Mutational analysis of an antibody Fv against a 2Fe-2S ferredoxin-type domain from Spirochaetota

Target, a 2Fe-2S ferredoxin-type domain-containing protein: MARARLSYADRPAAEFETSLAMSILVSAGRAGVPLRHDCGGKAQCGTCRVRVISGTISPMADRERARLHAVRAGNDERLACQARAGSDLVLEAVLPLGAAEKNRGPRGGQA

Starting Fv, VH and VL: VH: QVQLVQSGAEVKKPGSSVKVSCKASGGSSNYKYFSWVRQAPGQGLEWMGSIYLTSGTSNYAQKFQGRVTITADESTSTAYMELSSLRSEDTAVYYCARGSRYYLAHWGQGTLVTVSS VL: DIQMTQSPSSVSASVGDRVTITCRASQGINALLNWYQQKPGKAPKLLIYAASRLGSGVPSRFSGSGSGTDFTLTISSLQPEDFATYYCQQSLSEYTFGQGTKVEIK

A model of the two together, with the target as the first chain:
Amino acid sequence: MARARLSYADRPAAEFETSLAMSILVSAGRAGVPLRHDCGGKAQCGTCRVRVISGTISPMADRERARLHAVRAGNDERLACQARAGSDLVLEAVLPLGAAEKNRGPRGGQA
Amino acid sequence: QVQLVQSGAEVKKPGSSVKVSCKASGGSSNYKYFSWVRQAPGQGLEWMGSIYLTSGTSNYAQKFQGRVTITADESTSTAYMELSSLRSEDTAVYYCARGSRYYLAHWGQGTLVTVSS
Amino acid sequence: DIQMTQSPSSVSASVGDRVTITCRASQGINALLNWYQQKPGKAPKLLIYAASRLGSGVPSRFSGSGSGTDFTLTISSLQPEDFATYYCQQSLSEYTFGQGTKVEIK
Repeated sequence: MARARLSYADRPAAEFETSLAMSILVSAGRAGVPLRHDCGGKAQCGTCRVRVISGTISPMADRERARLHAVRAGNDERLACQARAGSDLVLEAVLPLGAAEKNRGPRGGQA
Repeated sequence: QVQLVQSGAEVKKPGSSVKVSCKASGGSSNYKYFSWVRQAPGQGLEWMGSIYLTSGTSNYAQKFQGRVTITADESTSTAYMELSSLRSEDTAVYYCARGSRYYLAHWGQGTLVTVSS
Repeated sequence: DIQMTQSPSSVSASVGDRVTITCRASQGINALLNWYQQKPGKAPKLLIYAASRLGSGVPSRFSGSGSGTDFTLTISSLQPEDFATYYCQQSLSEYTFGQGTKVEIK
């Protein structure tokens, strides 16, 4: 099993199990790890973008590439709803989760 | 072509405080994590603390906890570092840097702070 | 804190030489290891992040490898502009830097 670490601008980092069997977004959801996905994981919005810091990730399909281009994503960004982990990952959420999420889990800071 | 421009050199007396600014200008960037790293003459690099520009959440190296305050103004893309209770060993070049939580992609030109009696 | 130990402290080499610098972490840091180049009187510049990924605009003669505790920066064919001090830095926790390796042209 591979593990992902996902960091945020507005809450503490979280870790969750991943695999090639499901998208990063689905894996996060199963673990209760929040990540924006305004379109519901349909590659239509770009709010699930993550910056891939380290690790191996699935090839990008045309639909994902088109959406990333449309939102002017950086070269190291992927849609979590379309991408699958090929190894342990370190990820950074591109967008803040938002004020509505501030009462979830532990407060930020270094342990 | 993002540029990080820091405030100018300062000469300070022991016991005083210094506040250094770091303004991002030029192009746009998705990097919103600002860090402060200092370098004493002839020495290596030492991280002091960081701030997320978008949330204002900061964290500090344990060595500087209680003496350093890092703040940010998202509207002007400017970060600030204030170091209090200065001592002669605080003489250093103070760098700001911008990147992700995991690497420092762009660096300012540095600000020399000299602490002498 | 996670201690970062670089070796050698300095190296003297000729243009065209292969130069290897190592960095060891006091505990496992996965691949969260960066390399910076600093020339005299200048700010550091990002060369390598996440152990092996090239920073923007960095020539391909620079490469990084390693995971866990042992990491290597390699310059495959040293150029005159590569005279500098090189620092490793871990980003798993509170950033700590290695003490630096000075590369001098023979």

Structures and binding outcomes alike were computed from models; nothing here has been measured. Residues are numbered sequentially along each chain.

The modelled site on the target combined strand residues (Arg5, Ser7, Arg51 to Ser54, Glu77 and Val90 to Glu92) with loop residues (Tyr8 to Asp10, Gly55, Arg72 to Gly74, Asp76 and Pro96). It therefore offered a greasy patch around Ile53 and Val90, exposed backbone, and charges of both signs. In the starting design, VH Tyr102 packed on target Ser7, Ile53 and Val90, VH Tyr31 on Arg51, and VH Tyr52 on Ala9. VH Ser55 hydrogen-bonded through its side chain to the backbone of Ala9, and the backbone of VH Arg101 hydrogen-bonded to Glu92. From VL, Leu32 packed on Val90, Ala50 packed on Ile53, and the Arg53 side chain hydrogen-bonded to the backbone of Val52, Ile53 and Gly55.

Each mutant was built on the running best, which was replaced only when a mutant was predicted to bind better.

1. The first mutant carried VH substitutions Y52F, S100T and R101K. Its predicted binding was far weaker, and the starting design remained the running best. Tyr52 had packed on target Ala9, Ser100 had lightly touched Arg51, Ile53 and Glu92, and the Arg101 backbone had bonded to Glu92. The mutant gave no reliable modelled complex, so these contacts could not be traced. All three changes were conservative in size or charge, and the model does not show which one did the harm.

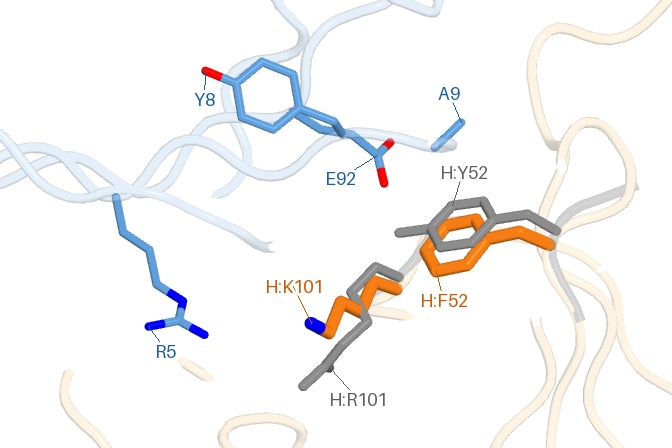
VH R101K and Y52F near target Arg5, Tyr8, Ala9 and Glu92, with the old side chains in gray, the new ones in orange and the target's residues in blue. The close-ups each come from a single predicted structure, whose polar contacts are dashed; the text follows the consensus of the predictions, so the two can differ.

2. Next came VH Y31I and S55Y with VL L92F. The combination was expected to hurt binding severely, and the running best was unchanged. Before the change, VH Tyr31 packed on target Arg51, VH Ser55 held the Ala9 backbone and packed on Asp10, and VL Leu92 only grazed Arg5. No dependable pose emerged afterwards. A likely contributor is the bulk of tyrosine at position 55, where a small hydroxyl side chain had fitted, but the three effects were not separated.

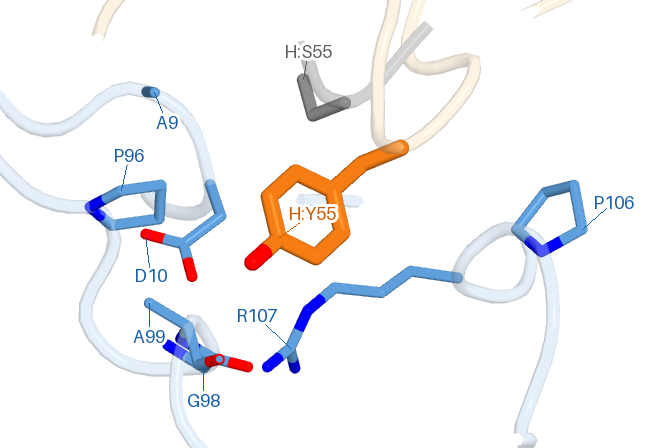
VH S55Y close to target Ala9, Asp10 and Pro96.

3. This mutant combined VH Y102A with VL L32H and R53E. A large predicted loss followed, and the running best stayed in place. The alanine removed the aromatic ring that had packed on target Ser7, Ile53 and Val90. The histidine replaced a greasy leucine on Val90, and the glutamate reversed the charge of an arginine that had bonded to the backbone of Val52, Ile53 and Gly55. The loss of nonpolar packing probably mattered, though the interface could not be modelled with confidence and blame cannot be divided.

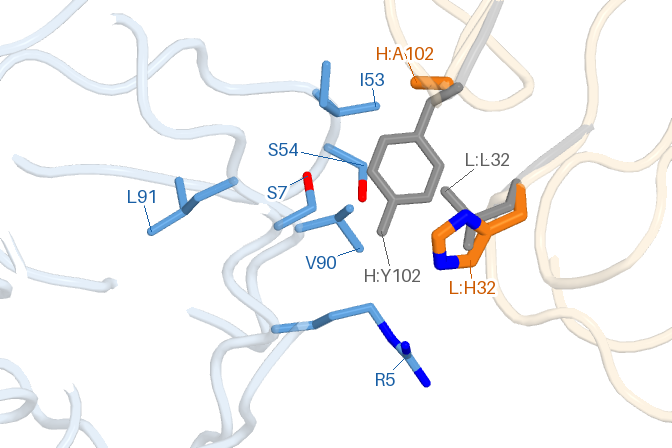
VH Y102A and VL L32H, laid onto the earlier design's pose, beside target Ser7, Ile53 and Val90.

4. VH Y103N was tested with VL A50S and L92F. Predicted binding was again far weaker, leaving the running best as it was. VH Tyr103 had made only light contact with target Arg51, Ile53 and Asp76, while VL Ala50 packed on Ile53 and VL Leu92 skimmed Arg5. The model lost a trustworthy arrangement. Serine is more polar than alanine and so perhaps less suited to Ile53, but contacts this modest do not fully explain so large a loss.

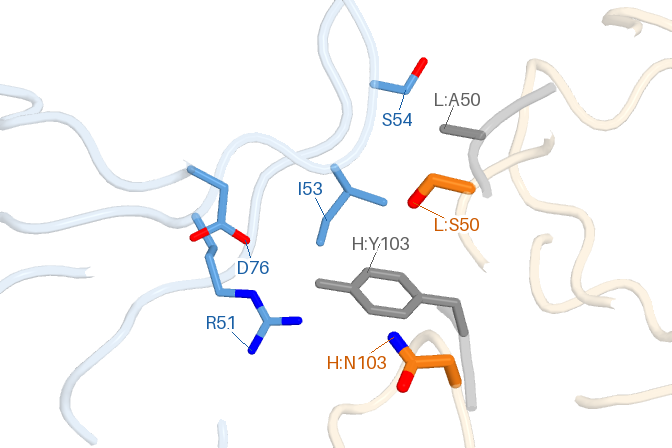
VL A50S and VH Y103N with target Arg51, Ile53, Ser54 and Asp76.

5. VH N59T and Y102F were joined by VL L92S. The predicted effect was close to neutral, and the mutant did not displace the running best. VH Phe102 still packed on target Ser7, Ile53 and Val90, and now also on Glu92, which suggests that the ring matters more here than the tyrosine hydroxyl. VH position 59 had no steady target contact before or after. VL Ser92 lost the faint touch on Arg5, and VL Leu32 no longer packed on Val90. New contacts elsewhere, including a hydrogen bond from VL Tyr49 to Asp76, may have offset these losses.

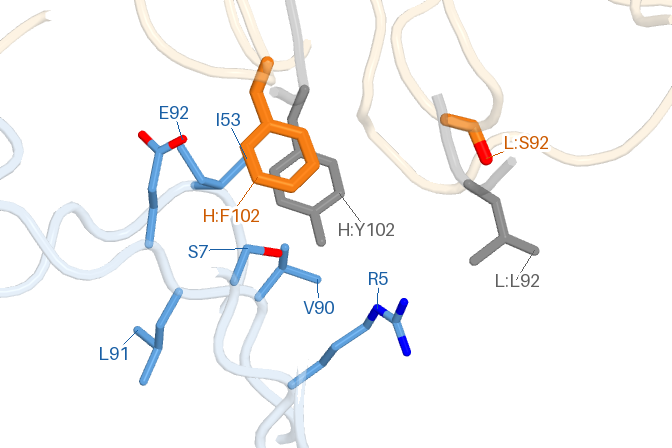
VH Y102F and VL L92S near target Arg5, Ser7, Ile53, Val90 and Glu92.

6. Three VH substitutions, N30D, T57S and N59Y, made up the next mutant. They were together expected to hurt binding badly, so the running best was retained. Asn30 had brushed target Arg51 and Glu77, Thr57 had brushed Ala9, and Asn59 had made no steady contact. No firm pose was recovered. The new negative charge at position 30 may have been unwelcome beside Glu77, but Arg51 is also close, and the larger tyrosine at position 59 is an equally open suspect.

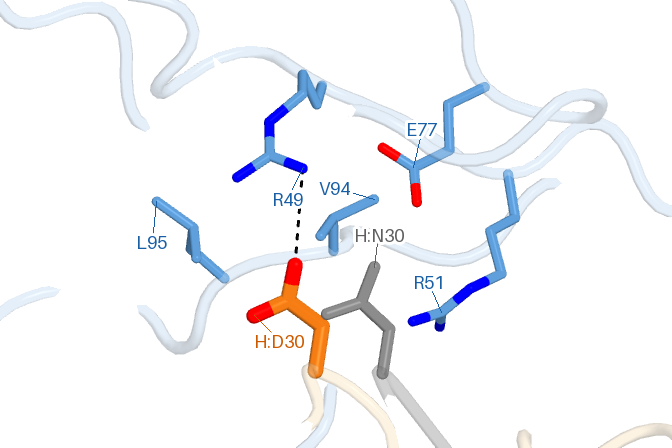
VH N30D beside target Arg51, Glu77 and Val94.

7. The mutant with VH N30H and S100Y and VL E94S followed. Its predicted loss was large, and the running best did not change. VH Asn30 and Ser100 had both sat lightly against the target, the first near Arg51 and Glu77, the second near Arg51, Ile53 and Glu92. VL Glu94 had no steady contact. Both VH side chains became bulkier, which may have crowded the surface, although the modelled complex was too uncertain to show this.

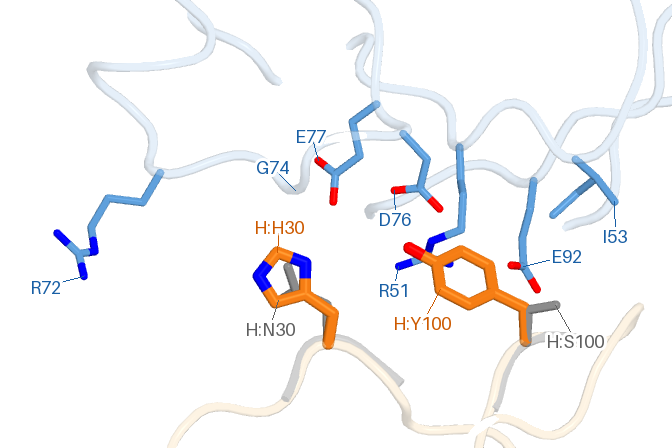
VH N30H and S100Y, laid onto the earlier design's pose, around target Arg51, Ile53, Glu77 and Glu92.

8. All three substitutions lay in VL: A31V, R53K and L92D. Predicted binding was stronger, and this mutant became the new running best, carrying all three forward. Asp92 formed a salt bridge with target Arg5, where leucine had offered only a marginal touch; pairing opposite charges is the likeliest source of the gain. Lys53 kept its side-chain hydrogen bond to the Ile53 backbone but not those to Val52 and Gly55. Val31, like the alanine before it, just touched Ser54. The separate contributions were not tested.

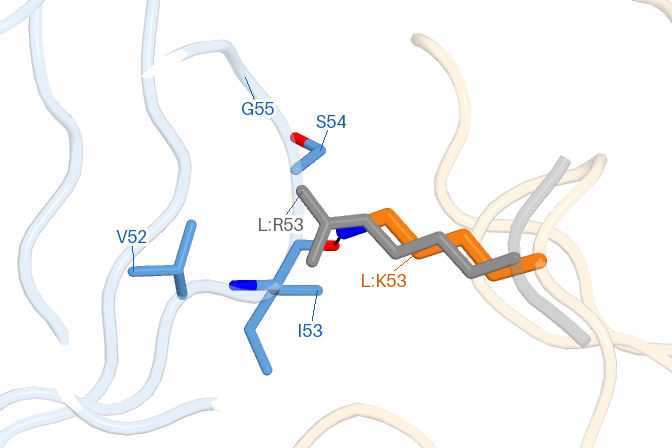
VL R53K beside target Val52, Ile53, Ser54 and Gly55.

9. VH N30Y, Y31E and Y102Q were introduced together. The predicted effect was strongly negative, and the running best held. In that design, the Asn30 backbone bonded to target Arg51 and its side chain to the backbone of Arg72, Tyr31 packed on Arg51, and Tyr102 packed on Ile53 and Val90. The mutant had no well-defined interface. Glutamine is polar and lacks a ring, making it a poor expected match for Ile53 and Val90, but the other two changes may have contributed.

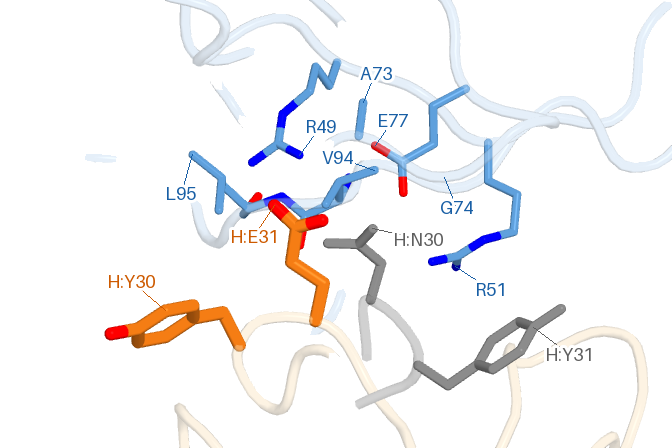
VH N30Y and Y31E, laid onto the earlier design's pose, near target Arg51, Ala73, Gly74 and Glu77.

10. Here the VH substitutions were Y52G, S100T and Y103L. A large loss was predicted, with no change to the running best. Tyr52 had packed on target Tyr8 and Ala9 and hydrogen-bonded to the Tyr8 backbone; glycine has no side chain to do either. Tyr103 had hydrogen-bonded to Asp76, which leucine's side chain cannot do. Ser100 had packed on Arg51. These missing contacts plausibly explain the collapse of the modelled pose, without ranking the three substitutions.

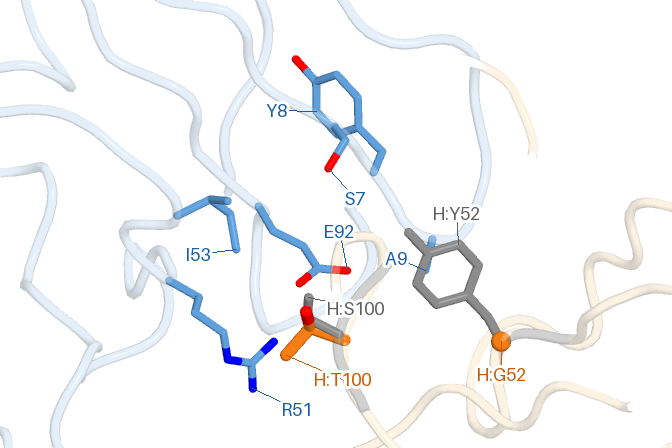
VH S100T and Y52G, laid onto the earlier design's pose, with target Tyr8, Ala9, Arg51 and Ile53.

11. VH R101Y and Y102N were paired with VL A50L. Binding was predicted to be far weaker, and the running best persisted. VH Tyr102 had packed on target Ile53 and Val90, and the smaller, polar asparagine would be expected to cover them poorly. The VH Arg101 backbone had bonded to Glu92, while VL Ala50 barely met Ile53. The complex could no longer be placed reliably, so the shares of the other two changes remain unknown.

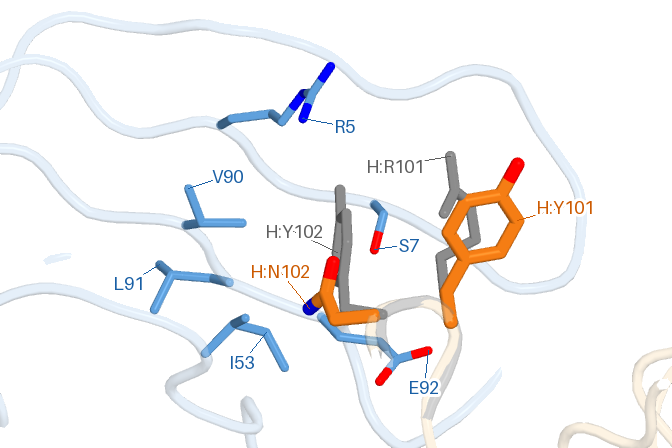
VH Y102N and R101Y, laid onto the earlier design's pose, beside target Ser7, Ile53, Val90 and Glu92.

12. VH R101L was tested alone. It brought a plain predicted loss, and the running best kept Arg101. Leu101 retained the backbone hydrogen bond to target Glu92 and gained packing on Ser7, Tyr8, Ala9 and Glu92. However, VH Tyr52 lost its packing on Tyr8 and its hydrogen bond to that residue's backbone, and VH Ser55 lost its bond to the Ala9 backbone. The added nonpolar contact apparently did not repay the polar contacts lost nearby.

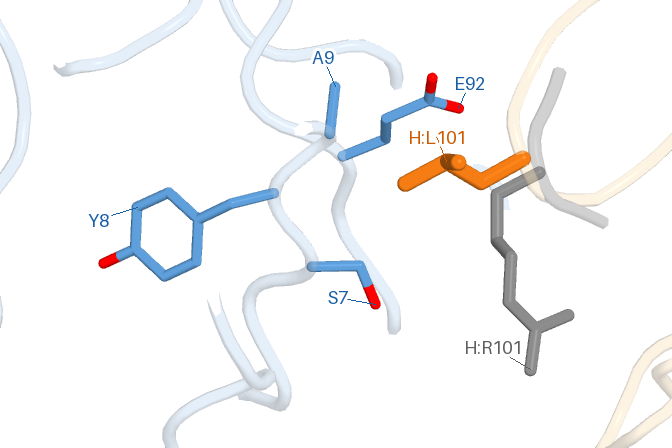
VH R101L near target Ser7, Tyr8, Ala9 and Glu92.

13. VH S100T, present in two earlier combinations, was now the only substitution. Predicted binding was stronger, and Thr100 entered the running best. Serine had packed on target Arg51; threonine packed on both Arg51 and Ile53. The extra methyl group probably accounts for the added nonpolar contact. This result also makes S100T an unlikely cause of the losses in mutants 1 and 10, though the background differed in the first.

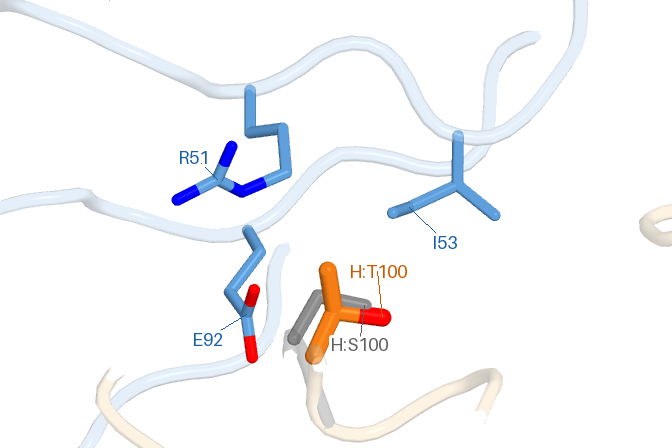
VH S100T beside target Arg51, Ile53 and Glu92.

14. VH T57N was combined with VL N30S and G55Q. The mutant showed a predicted gain and became the running best, with all three substitutions carried forward. VH Asn57 preserved the side-chain hydrogen bond to the target's Ala9 backbone that Thr57 had made. Neither VL position had steady target contact before or after. The listed contacts therefore do not explain the improvement, and it cannot be assigned to any one substitution.

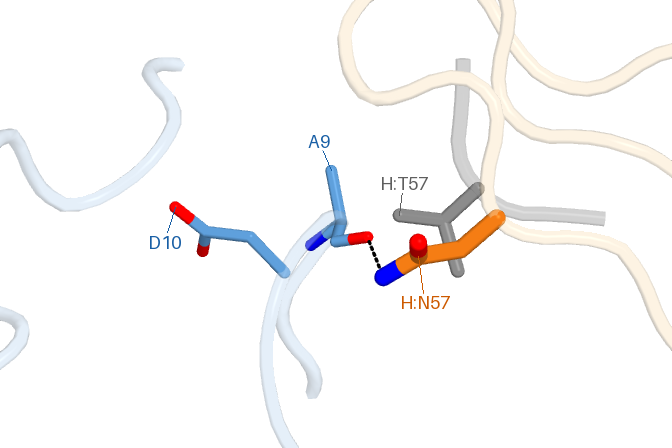
VH T57N with target Ala9 and Asp10.

15. VH T54V was made alone. It was expected to hurt binding greatly, so the running best retained Thr54. Valine still packed on target Pro96, but VH Tyr52 lost its packing on Tyr8 and its hydrogen bond to Glu92, and VH Ser55 lost its bond to the Ala9 backbone. Replacing a hydroxyl with a methyl group may have disturbed this polar neighbourhood; direct contact with Pro96 does not explain the loss.

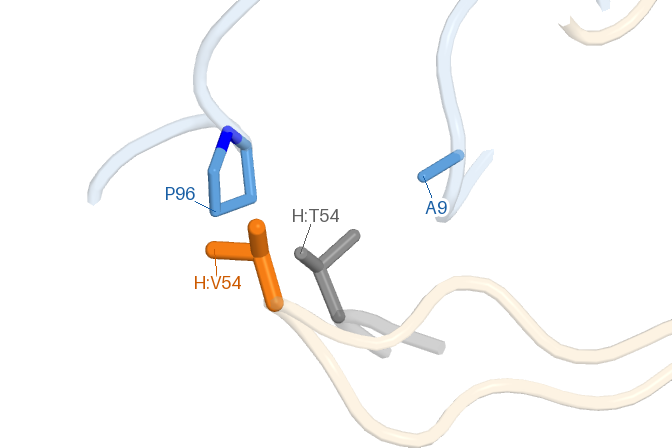
VH T54V near target Ala9 and Pro96.

16. VH T54V returned with VH L104F and VL S52K. The predicted loss was again large, and the running best was kept. Val54 still packed on target Pro96, and the same VH Tyr52 and Ser55 contacts disappeared. New packing by VH Tyr33 on Ala9 and VL Ala50 on Ile53 did not rescue the prediction. Positions VH 104 and VL 52 had no steady target contact either way. The shared pattern points to T54V as a major contributor.

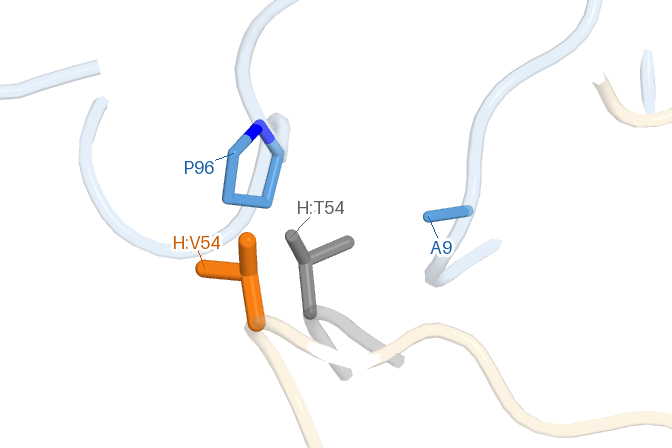
VH T54V, in the mutant also carrying VH L104F and VL S52K, beside target Ala9 and Pro96.

17. VH Y52R, T54M and S55M altered three nearby positions. Predicted binding was much weaker, and the running best stood. Tyr52 had packed on target Tyr8 and Ala9 and bonded to Glu92, Thr54 had packed on Pro96, and Ser55 had bonded to the Ala9 backbone while packing on Ala9 and Asp10. Methionine's side chain is bulkier than serine's and lacks its hydroxyl, a probable handicap at position 55. With no stable modelled pose, the individual effects stayed unresolved.

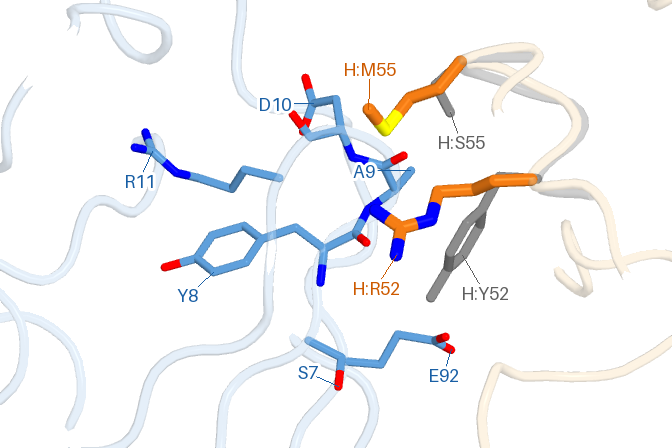
VH Y52R and S55M, laid onto the earlier design's pose, around target Tyr8, Ala9, Asp10 and Glu92.

18. The last mutant contained VH Y31H, Y52K and Y102F. A large predicted loss left the running best unchanged. Tyr31 had packed on target Arg51, Tyr52 on Tyr8 and Ala9 with a bond to Glu92, and Tyr102 on Ser7, Ile53 and Val90. Lysine could complement the charge of Glu92 but brings no aromatic ring for Tyr8 and Ala9. Since Y102F had been nearly neutral in mutant 5, the other substitutions are the stronger suspects, though the pose was unreliable.

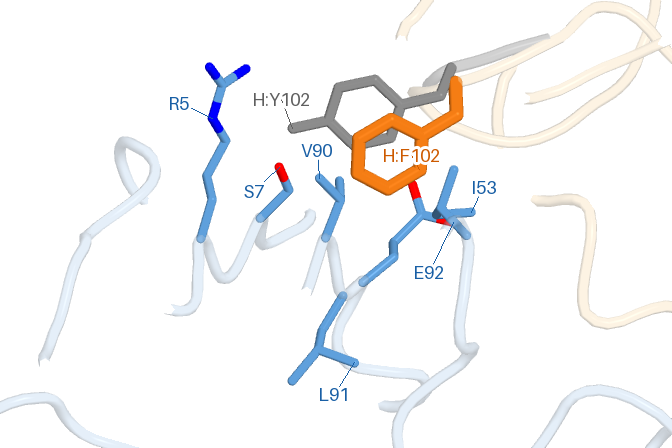
VH Y102F, laid onto the earlier design's pose, near target Ser7, Ile53, Val90 and Glu92.

The overall best was mutant 14, with predicted binding far stronger than that of the starting design. It combined VH T57N and S100T with VL N30S, A31V, R53K, G55Q and L92D.

Final Fv, VH and VL: VH: QVQLVQSGAEVKKPGSSVKVSCKASGGSSNYKYFSWVRQAPGQGLEWMGSIYLTSGNSNYAQKFQGRVTITADESTSTAYMELSSLRSEDTAVYYCARGTRYYLAHWGQGTLVTVSS VL: DIQMTQSPSSVSASVGDRVTITCRASQGISVLLNWYQQKPGKAPKLLIYAASKLQSGVPSRFSGSGSGTDFTLTISSLQPEDFATYYCQQSDSEYTFGQGTKVEIK

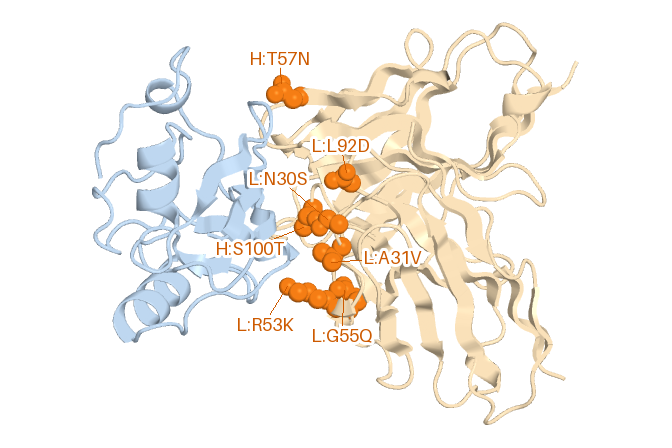
The whole final complex, with the target in pale blue, the binder in pale orange and the side chains that differ from the start as orange spheres.

For this target, the predictions favor an aromatic side chain at VH 102 against Ser7, Ile53 and Val90. Phenylalanine was nearly neutral in one combination, whereas alanine, glutamine and asparagine appeared only in much weaker ones. They also favor tyrosine at VH 52 for Tyr8, Ala9 and Glu92, and at VH 31 for Arg51, although replacements at both were tested only in combination. Small hydroxyl side chains suit VH 54 and 55: T54V alone was strongly unfavorable, while the case against bulk at 55 is less direct. At VH 100, threonine was favorable on its own; at VH 101, arginine was preferred to leucine.

On the VL side, the model favors an acidic residue at 92 facing Arg5 and a basic one at 53 reaching the Ile53 backbone, with the caveat that L92D and R53K arrived together. VH Asn57 is compatible with the Ala9 backbone contact, but its own benefit is unproven. The predictions advise against trading the polar contacts around Ala9 and Glu92 for extra greasy surface, and against replacing several contact residues at once when the aim is to learn what each one does.